# Reading the interface of a minibinder against a phage XkdN-like protein

Our starting design is an 83-residue minibinder that meets its target with three helices. The first and third supply most of the contact, while the second touches a helix near the end of the target chain. The target is the Phage XkdN-like protein from an unclassified Veillonella, possibly just one domain of it.

Target sequence: MAKVTLEQLLEKKLADGFKSVDVPVESLGGEITIVKQPLTTVIRLLDDSGADVTMSERMAQMAELIYTCVPLFKNKELQAKYECAEPYDVVFKVLDDNLGDIETIANAIFGLYGMDDGELLKK

Starting binder sequence: SNMSPEERERRVRRMNRQLDRVFNRFERGEIEDIRDAFEEIKRIIRESGVLGSEDDARSLIKLAALPLILAAIQRARRAARNQ

The predicted pose of the binder on its target:
């Protein structure tokens, strides 16, 4: 395996691009667009207070991640329709707590960062 | 099952505490391998006694994989800050 050279890095195009994917969502009967956010934005969603976190709080982190990456869920009229206390509450409310669709969306988001749950579930 | 509602609630609370502990220990690095953490999560869910079928247990296990991945991200974040 050859080492990466400085010349290769200098010639690499610096992407400031939108990377997005359209994901079919069964409960909605169509596709939604997921937009890759800067990794630092994603990491900031993961509170690191040092305190133990409950399962409920971990699920809220996932809803916030989905909210951050799905432009449709940022619509204020939609959030008002579902009477959301926090903007990211819209995620579970719109998806009607459909765990399969939630998993599909979250896994697609993780895939944009080169991570998904497929290898973990097989092992 | 012939379990009372009060006994079921107690078992659910115990299962949730056990899961919380595994996720937090993994996030803190006390469980090094994510696969070991996931096997413990599967064991806790299957041994909880509150799920009516293997299909119910499988569904909850699949759901639990997602927050485990989030915990792995947090762990990597902490490691990066210590570099």
């Amino acid at each position: 395996m050859a080492k990466v050279t400085l010349e290769q890095l200098l010639e690499k195009k610096l992407a400031d691009g939108f990377k997005s994917v359209d994901v079919p969502v069964e409960s909605l009967g169509g596709e939604i667009t997921i937009v890759k956010q800067p990794l630092t934005t994603v990491i900031r969603l993961l509170d690191d207070s040092g305190a133990d976190v409950t399962m409920s709080e971990r699920m809220a982190q996932m809803a916030e991640l989905i909210y951050t990456c799905v432009p449709l869920f940022k619509n204020k009229e939609l959030q008002a329709k579902y009477e959301c206390a926090e903007p990211y509450d819209v995620v579970f409310k719109v998806l009607d707590d459909n765990l399969g669709d939630i998993e599909t969306i979250a896994n697609a988001i993780f895939g944009l960062y080169g991570m998904d749950d497929g290898e973990l579930l097989k092992k | 099952s012939n379990m009372s509602p009060e006994e079921r609630e107690r078992r659910v609370r115990r299962m949730n505490r056990q899961l919380d502990r595994v996720f937090n220990r993994f996030e803190r690095g006390e469980i090094e391998d994510i696969r070991d953490a996931f096997e413990e999560i599967k064991r806790i869910i299957r041994e909880s006694g509150v799920l009516g079928s293997e299909d119910d247990a499988r569904s909850l296990i699949k759901l639990a994989a997602l927050p485990l991945i989030l915990a792995a991200i947090q762990r990597a974040r902490r490691a990066a800050r210590n570099q």

Every structure here, and every gain, loss or tie in binding, is computed rather than measured.

On binder helix 1, Phe23 rests against the target's Met55 and Arg58, while Glu27 and Arg28 form salt bridges with target Arg58 and Asp52, respectively. On helix 2, Ile34 and Phe38 meet the target's Leu120. Helix 3 runs across the target's Leu99, Met62, Phe110 and Leu46, and ends with arginines beside target Asp48.

Each round makes a mutation in the baseline, meaning the best design so far, and is judged against it.

## Along helix 3

Does changing leucine 66 to glutamine make a better or a worse binder? A better one, by prediction. Binder Leu66 lies among the target's Met62, Glu103, Ala106, Phe110 and Asp117, a partly polar neighborhood. Glutamine keeps much of that packing and adds hydrogen bonds to target Asp117 and the backbone of Asn107, while binder Ile69 picks up target Met115 and Asp116. A plausible reading is that the amide satisfies polar groups that leucine can only cover. Gln66 enters the baseline.

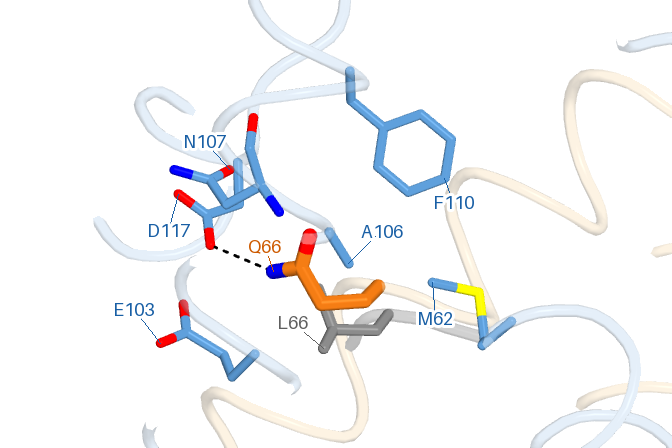
Leucine 66 to glutamine, with the old side chain in gray, the new one in orange, and target residues including Glu103, Asn107 and Asp117 in blue. Here and below, any dashes link polar atoms that lie close in one sampled model; the text counts only contacts that most of the models share.

Does the design bind better when we mutate leucine 63 to isoleucine? No, it is predicted to be far worse. Binder Leu63 nestles against target Met59, Leu99 and Glu103, whereas the isoleucine variant cannot be placed on the target with confidence. Isoleucine is similarly hydrophobic, but it branches next to the backbone, which may suit both the site and the helix less well. Leucine stays.

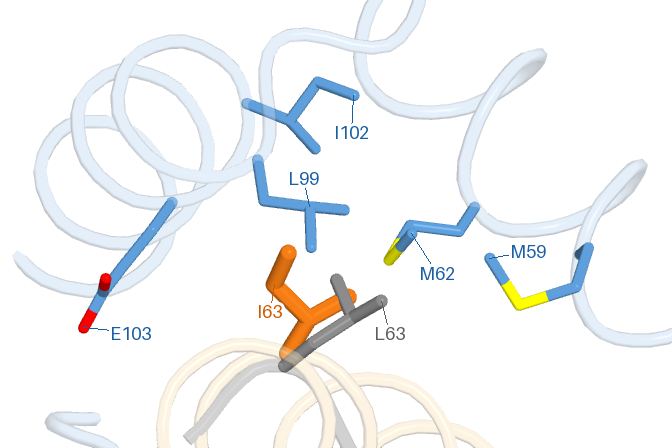
Leucine 63 to isoleucine, with target Met59, Met62, Leu99, Ile102 and Glu103.

What happens to binding on changing glutamine 74 to arginine? It is predicted to go up. In the baseline, binder Gln74 touches target Leu46 and hydrogen-bonds to target Arg58. Arginine instead bonds to the backbone of target Asp47, although this puts its positive charge near Arg58. The target's acidic Asp47 and Asp48 may more than offset that repulsion. We carry Arg74 forward.

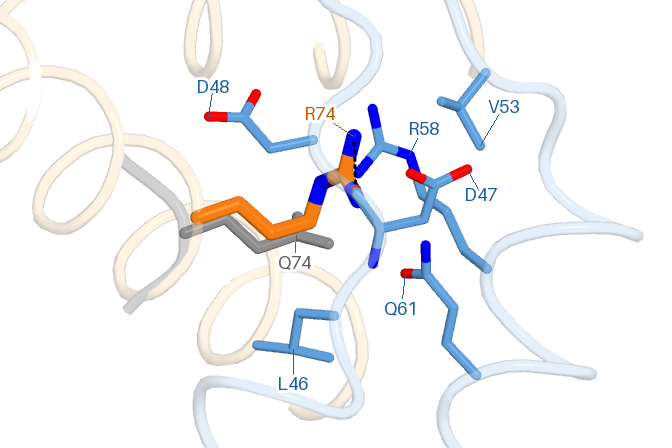
Glutamine 74 to arginine, with target Leu46, Asp47, Asp48 and Arg58.

After mutating leucine 63 to proline, does the binder hold its target more or less tightly? Far less tightly, the prediction says. Leucine, now against target Leu99 and Glu103, gives way to a residue with no backbone amide hydrogen to donate within a helix, and no reliable bound arrangement emerges. As with isoleucine, altered shape and poorer helix formation are reasonable suspects. The baseline keeps Leu63.

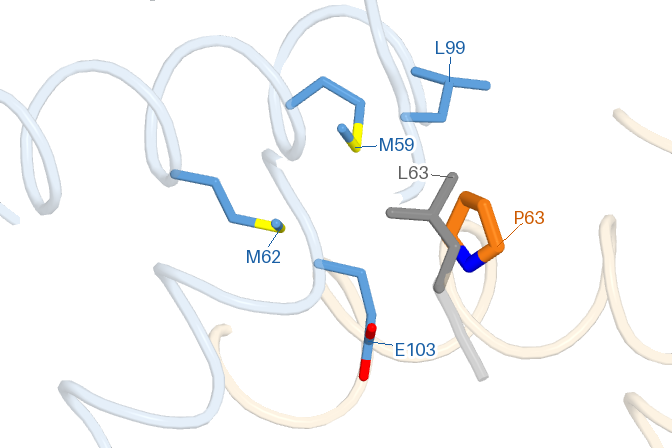
Leucine 63 to proline, overlaid on the earlier design's pose, with target Met59, Met62, Leu99 and Glu103.

## Across helices 1 and 3

Is it fair to say that changing leucine 19 to glutamate beats the baseline? No, the variant falls far short in predicted binding. Leu19, on binder helix 1, only grazes target Met55, yet with glutamate the position of the whole binder becomes uncertain. So light a contact does not explain so large a loss. Perhaps a charge is costly beside methionine, or it disturbs the binder's own packing. Leucine remains.

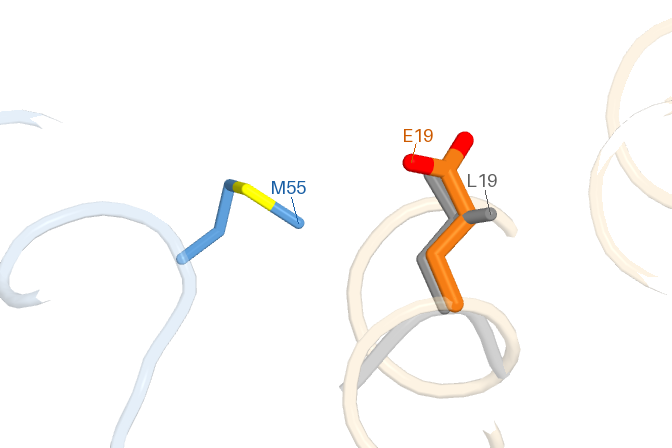
Leucine 19 to glutamate, overlaid on the earlier design's pose, with target Met55.

Should we give priority to the mutation of lysine 62 to tyrosine? No, computed binding falls sharply. Lys62, on binder helix 3, lies against target Glu103 and Leu121, and the tyrosine variant yields no trustworthy complex. A flexible hydrocarbon chain with a positive tip plausibly suits a spot between a leucine and an acid better than a bulky, rigid ring does. We keep lysine.

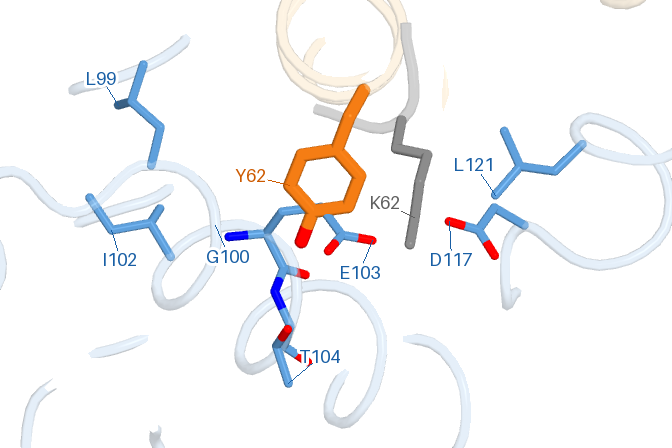
Lysine 62 to tyrosine, overlaid on the earlier design's pose, with target residues including Leu99, Glu103, Asp117 and Leu121.

Would you judge the binder better or worse for changing arginine 28 to asparagine? It is modelled as worse. Arg28 on binder helix 1 forms a salt bridge with Asp52 in a target loop, while the shorter, neutral asparagine finds no lasting partner. Binder Pro67 also loses touch with target Arg58. These losses may together account for the drop in this baseline, and Arg28 stays.

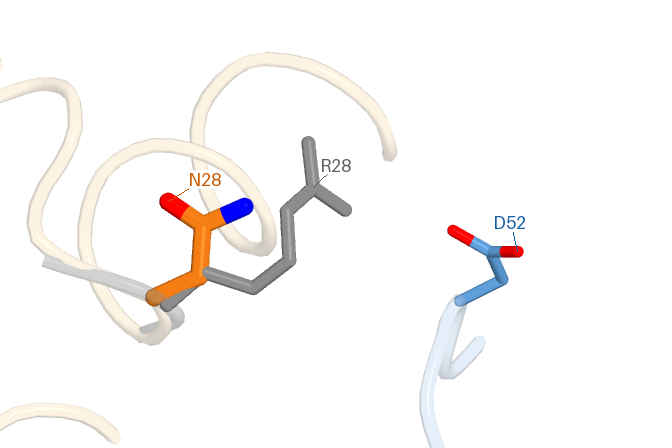
Arginine 28 to asparagine, with target Asp52.

Does binding improve if we change proline 67 to leucine? Yes, and the predicted gain is large. Pro67, within binder helix 3, contacts target Met55, Arg58 and Met62, and leucine retains the latter two. The surroundings shift as well: binder Leu19 settles against target Met55, and binder Ser59 reaches target Leu99. Binder Leu63 trades target Leu99 and Glu103 for Met62, which binder Gln66 releases.

That exchange of contacts hardly explains the size of the gain. More likely, replacing proline allows a more regular helix while keeping a hydrophobic side chain against the methionine. Leu67 joins the baseline.

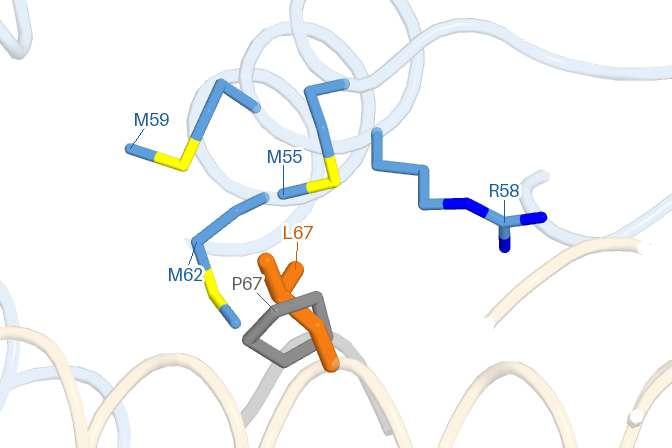
Proline 67 to leucine, with target Met55, Arg58, Met59 and Met62.

## Beside the target's acidic loop

What becomes of binding when we mutate arginine 74 to tyrosine? It is expected to go down. By now binder Arg74 touches target Leu46, bonds to the Asp47 backbone and forms a salt bridge with Asp48. Tyrosine lies against all of these and hydrogen-bonds to target Gln61, but it gives up the backbone bond and the charge pair. Those polar interactions seem to matter more here than broad contact. Arginine is retained.

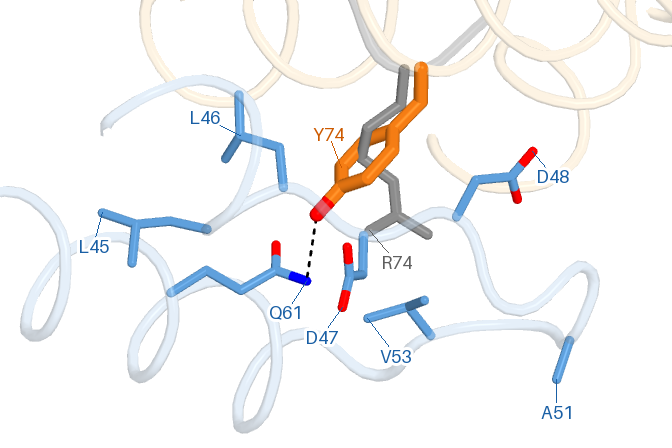
Arginine 74 to tyrosine, with target Leu46, Asp47, Asp48 and Gln61.

With Leu67 in place, does changing arginine 28 to asparagine tighten or loosen binding? Apparently neither, as predicted binding is about the same. The salt bridge to target Asp52 disappears again, but this time no contact is lost elsewhere. The Leu67 design may depend less on that bridge, a reminder that a mutation's effect depends on its background. The baseline does not change.

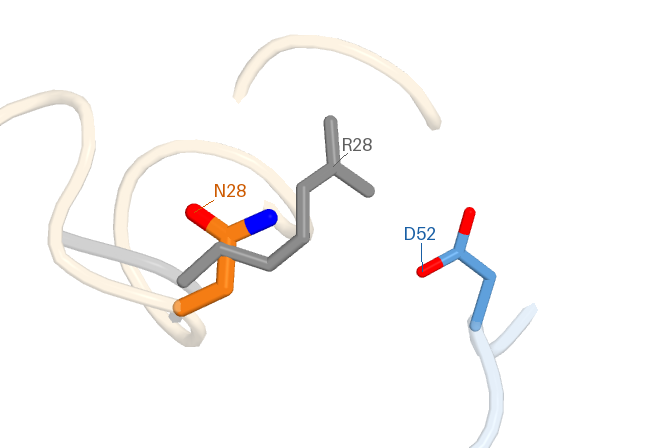
Arginine 28 to asparagine, shown beside target Asp52.

Can we say that mutating arginine 81 to histidine outdoes the baseline? No, the two are computed to be on par. Near the end of binder helix 3, Arg81 now only brushes target Asp48. Histidine makes no persistent contact, and binder Arg78 stops packing against Asp48. Position 81 appears to contribute little, and it stays arginine.

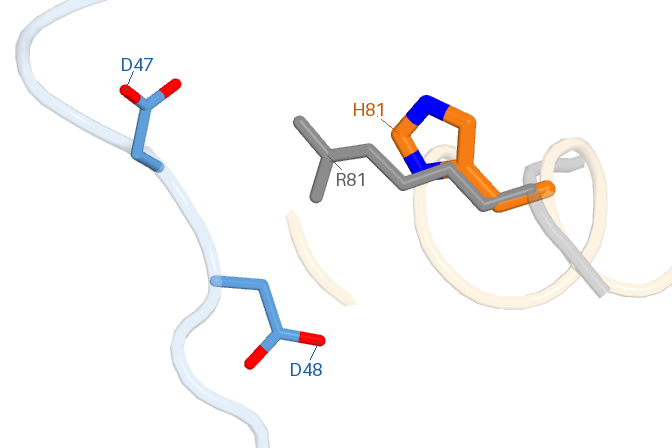
Arginine 81 to histidine, with target Asp47 and Asp48.

## Helix 2 and the later turns of helix 3

Does changing isoleucine 34 to leucine deserve priority when choosing binders to make? Not particularly, since predicted binding is essentially unchanged. Either side chain on binder helix 2 meets target Leu120, and the variant adds a contact between binder Leu60 and target Leu99. Unlike position 63, this site seems indifferent to where the side chain branches. Ile34 stays.

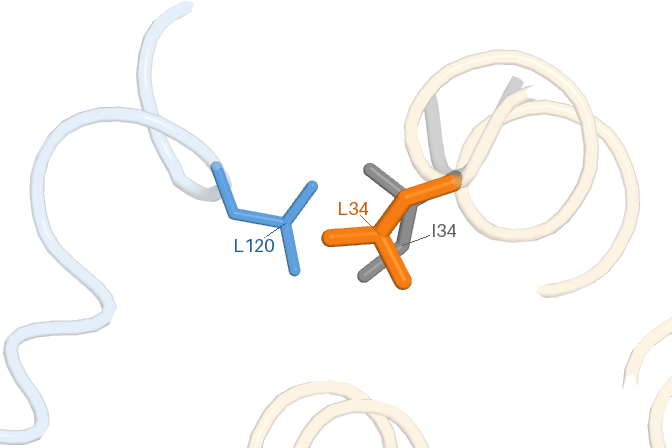
Isoleucine 34 to leucine, with target Leu120.

Is the binder better or worse once we change arginine 77 to alanine? Neither, it remains comparable in the prediction. Binder Arg77 leans on target Ile43 and pairs with Asp47, both of which alanine scarcely reaches. Further back along helix 3, binder Gln66 gains contacts with target Glu103 and Asn107, while binder Ser59, Lys62 and Leu63 lose some packing. The salt bridge may be dispensable, or the shifts may cancel out. The mutation is not carried forward.

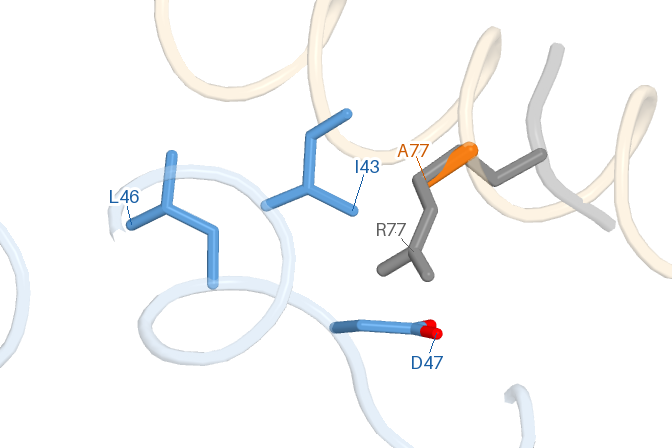
Arginine 77 to alanine, with target Ile43, Leu46 and Asp47.

Do we get better binding by mutating isoleucine 69 to threonine? No, it is modelled as about the same. Binder Ile69 contacts target Phe110 and Asp117, and the smaller threonine keeps only Phe110. Its methyl group may provide enough surface against that ring. The baseline retains isoleucine.

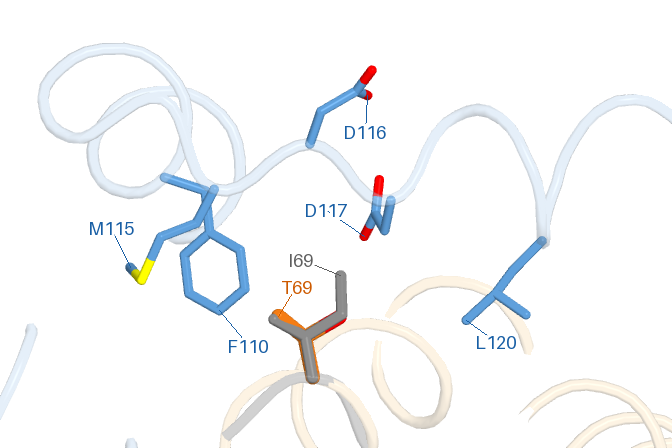
Isoleucine 69 to threonine, with target Phe110, Met115 and Asp117.

## Helices 1 and 2

Where does binding go when we change leucine 19 to asparagine? Down, according to the prediction. Both side chains rest on target Met55. In the variant, binder Asn16 also reaches Met55 and binder Leu60 meets target Leu99, but binder Leu63 loses target Met62 and Ile102. Together with the glutamate round, this suggests that position 19 needs a nonpolar side chain, possibly to help seat the helices. Leu19 stays.

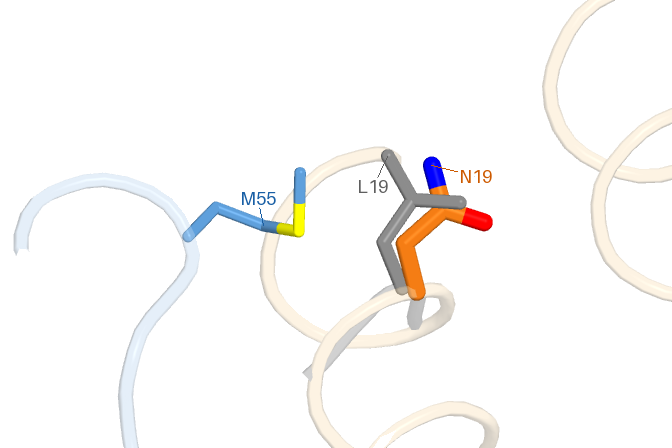
Leucine 19 to asparagine, with target Met55.

After mutating arginine 35 to glutamate, is the target held more or less firmly? Neither, it seems, for computed binding stays level. Arg35 on binder helix 2 engages target Glu119 through packing, a backbone hydrogen bond and a salt bridge. Glutamate pairs with target Lys123 instead, so the charge reversal is probably tolerated because a partner of either sign is within reach. The baseline keeps Arg35.

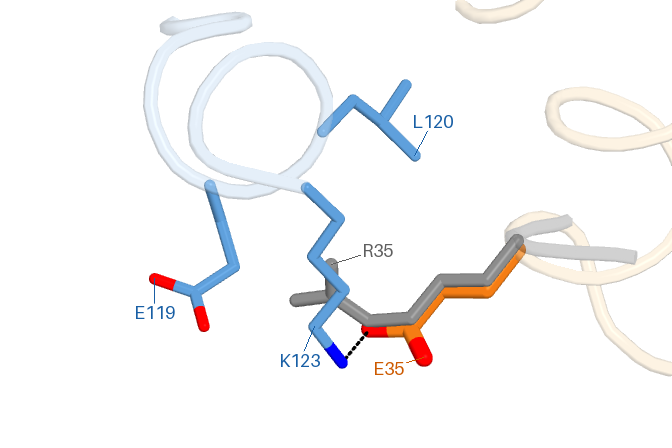
Arginine 35 to glutamate, with target Glu119, Leu120 and Lys123.

## The whole interface

The best design carries three mutations, all on helix 3: leucine 66 to glutamine, proline 67 to leucine and glutamine 74 to arginine. It is predicted to bind far better than the starting design, and its interface is modelled with confidence.

Final binder sequence: SNMSPEERERRVRRMNRQLDRVFNRFERGEIEDIRDAFEEIKRIIRESGVLGSEDDARSLIKLAAQLLILAAIRRARRAARNQ

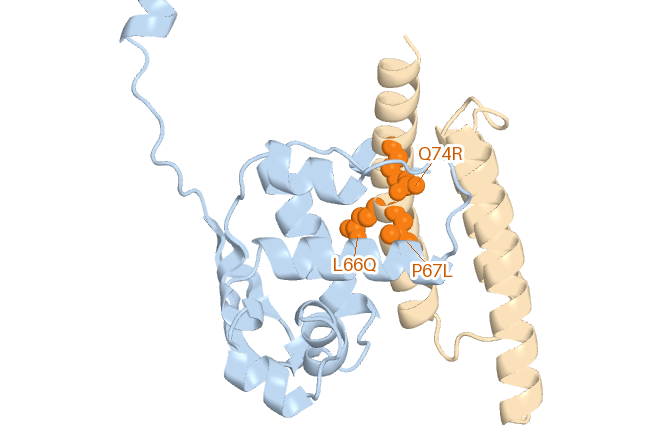
The final complex, with the target in pale blue, the binder in pale orange and the side chains that differ from the start as orange spheres.

So what does this target want from a binder? The predictions favor a helix 3 with leucines at 63 and 67 against the surface around target Met62. They favor glutamine at 66, which in the final design hydrogen-bonds to target Glu103, a flexible lysine at 62, and arginine at 74 facing target Asp47 and Asp48. On helix 1, they favor a hydrophobic Leu19 beside target Met55. Binder Asp20, Phe23, Asn24, Phe38 and Leu70 also line the interface, though no round tests them.

Binder positions 34, 35, 69, 77 and 81 each tolerate the substitution tried, and Arg28 looks dispensable only once Leu67 is present. The predictions argue against proline at 63 or 67, isoleucine at 63, tyrosine at 62 or 74, and a polar or charged side chain at 19.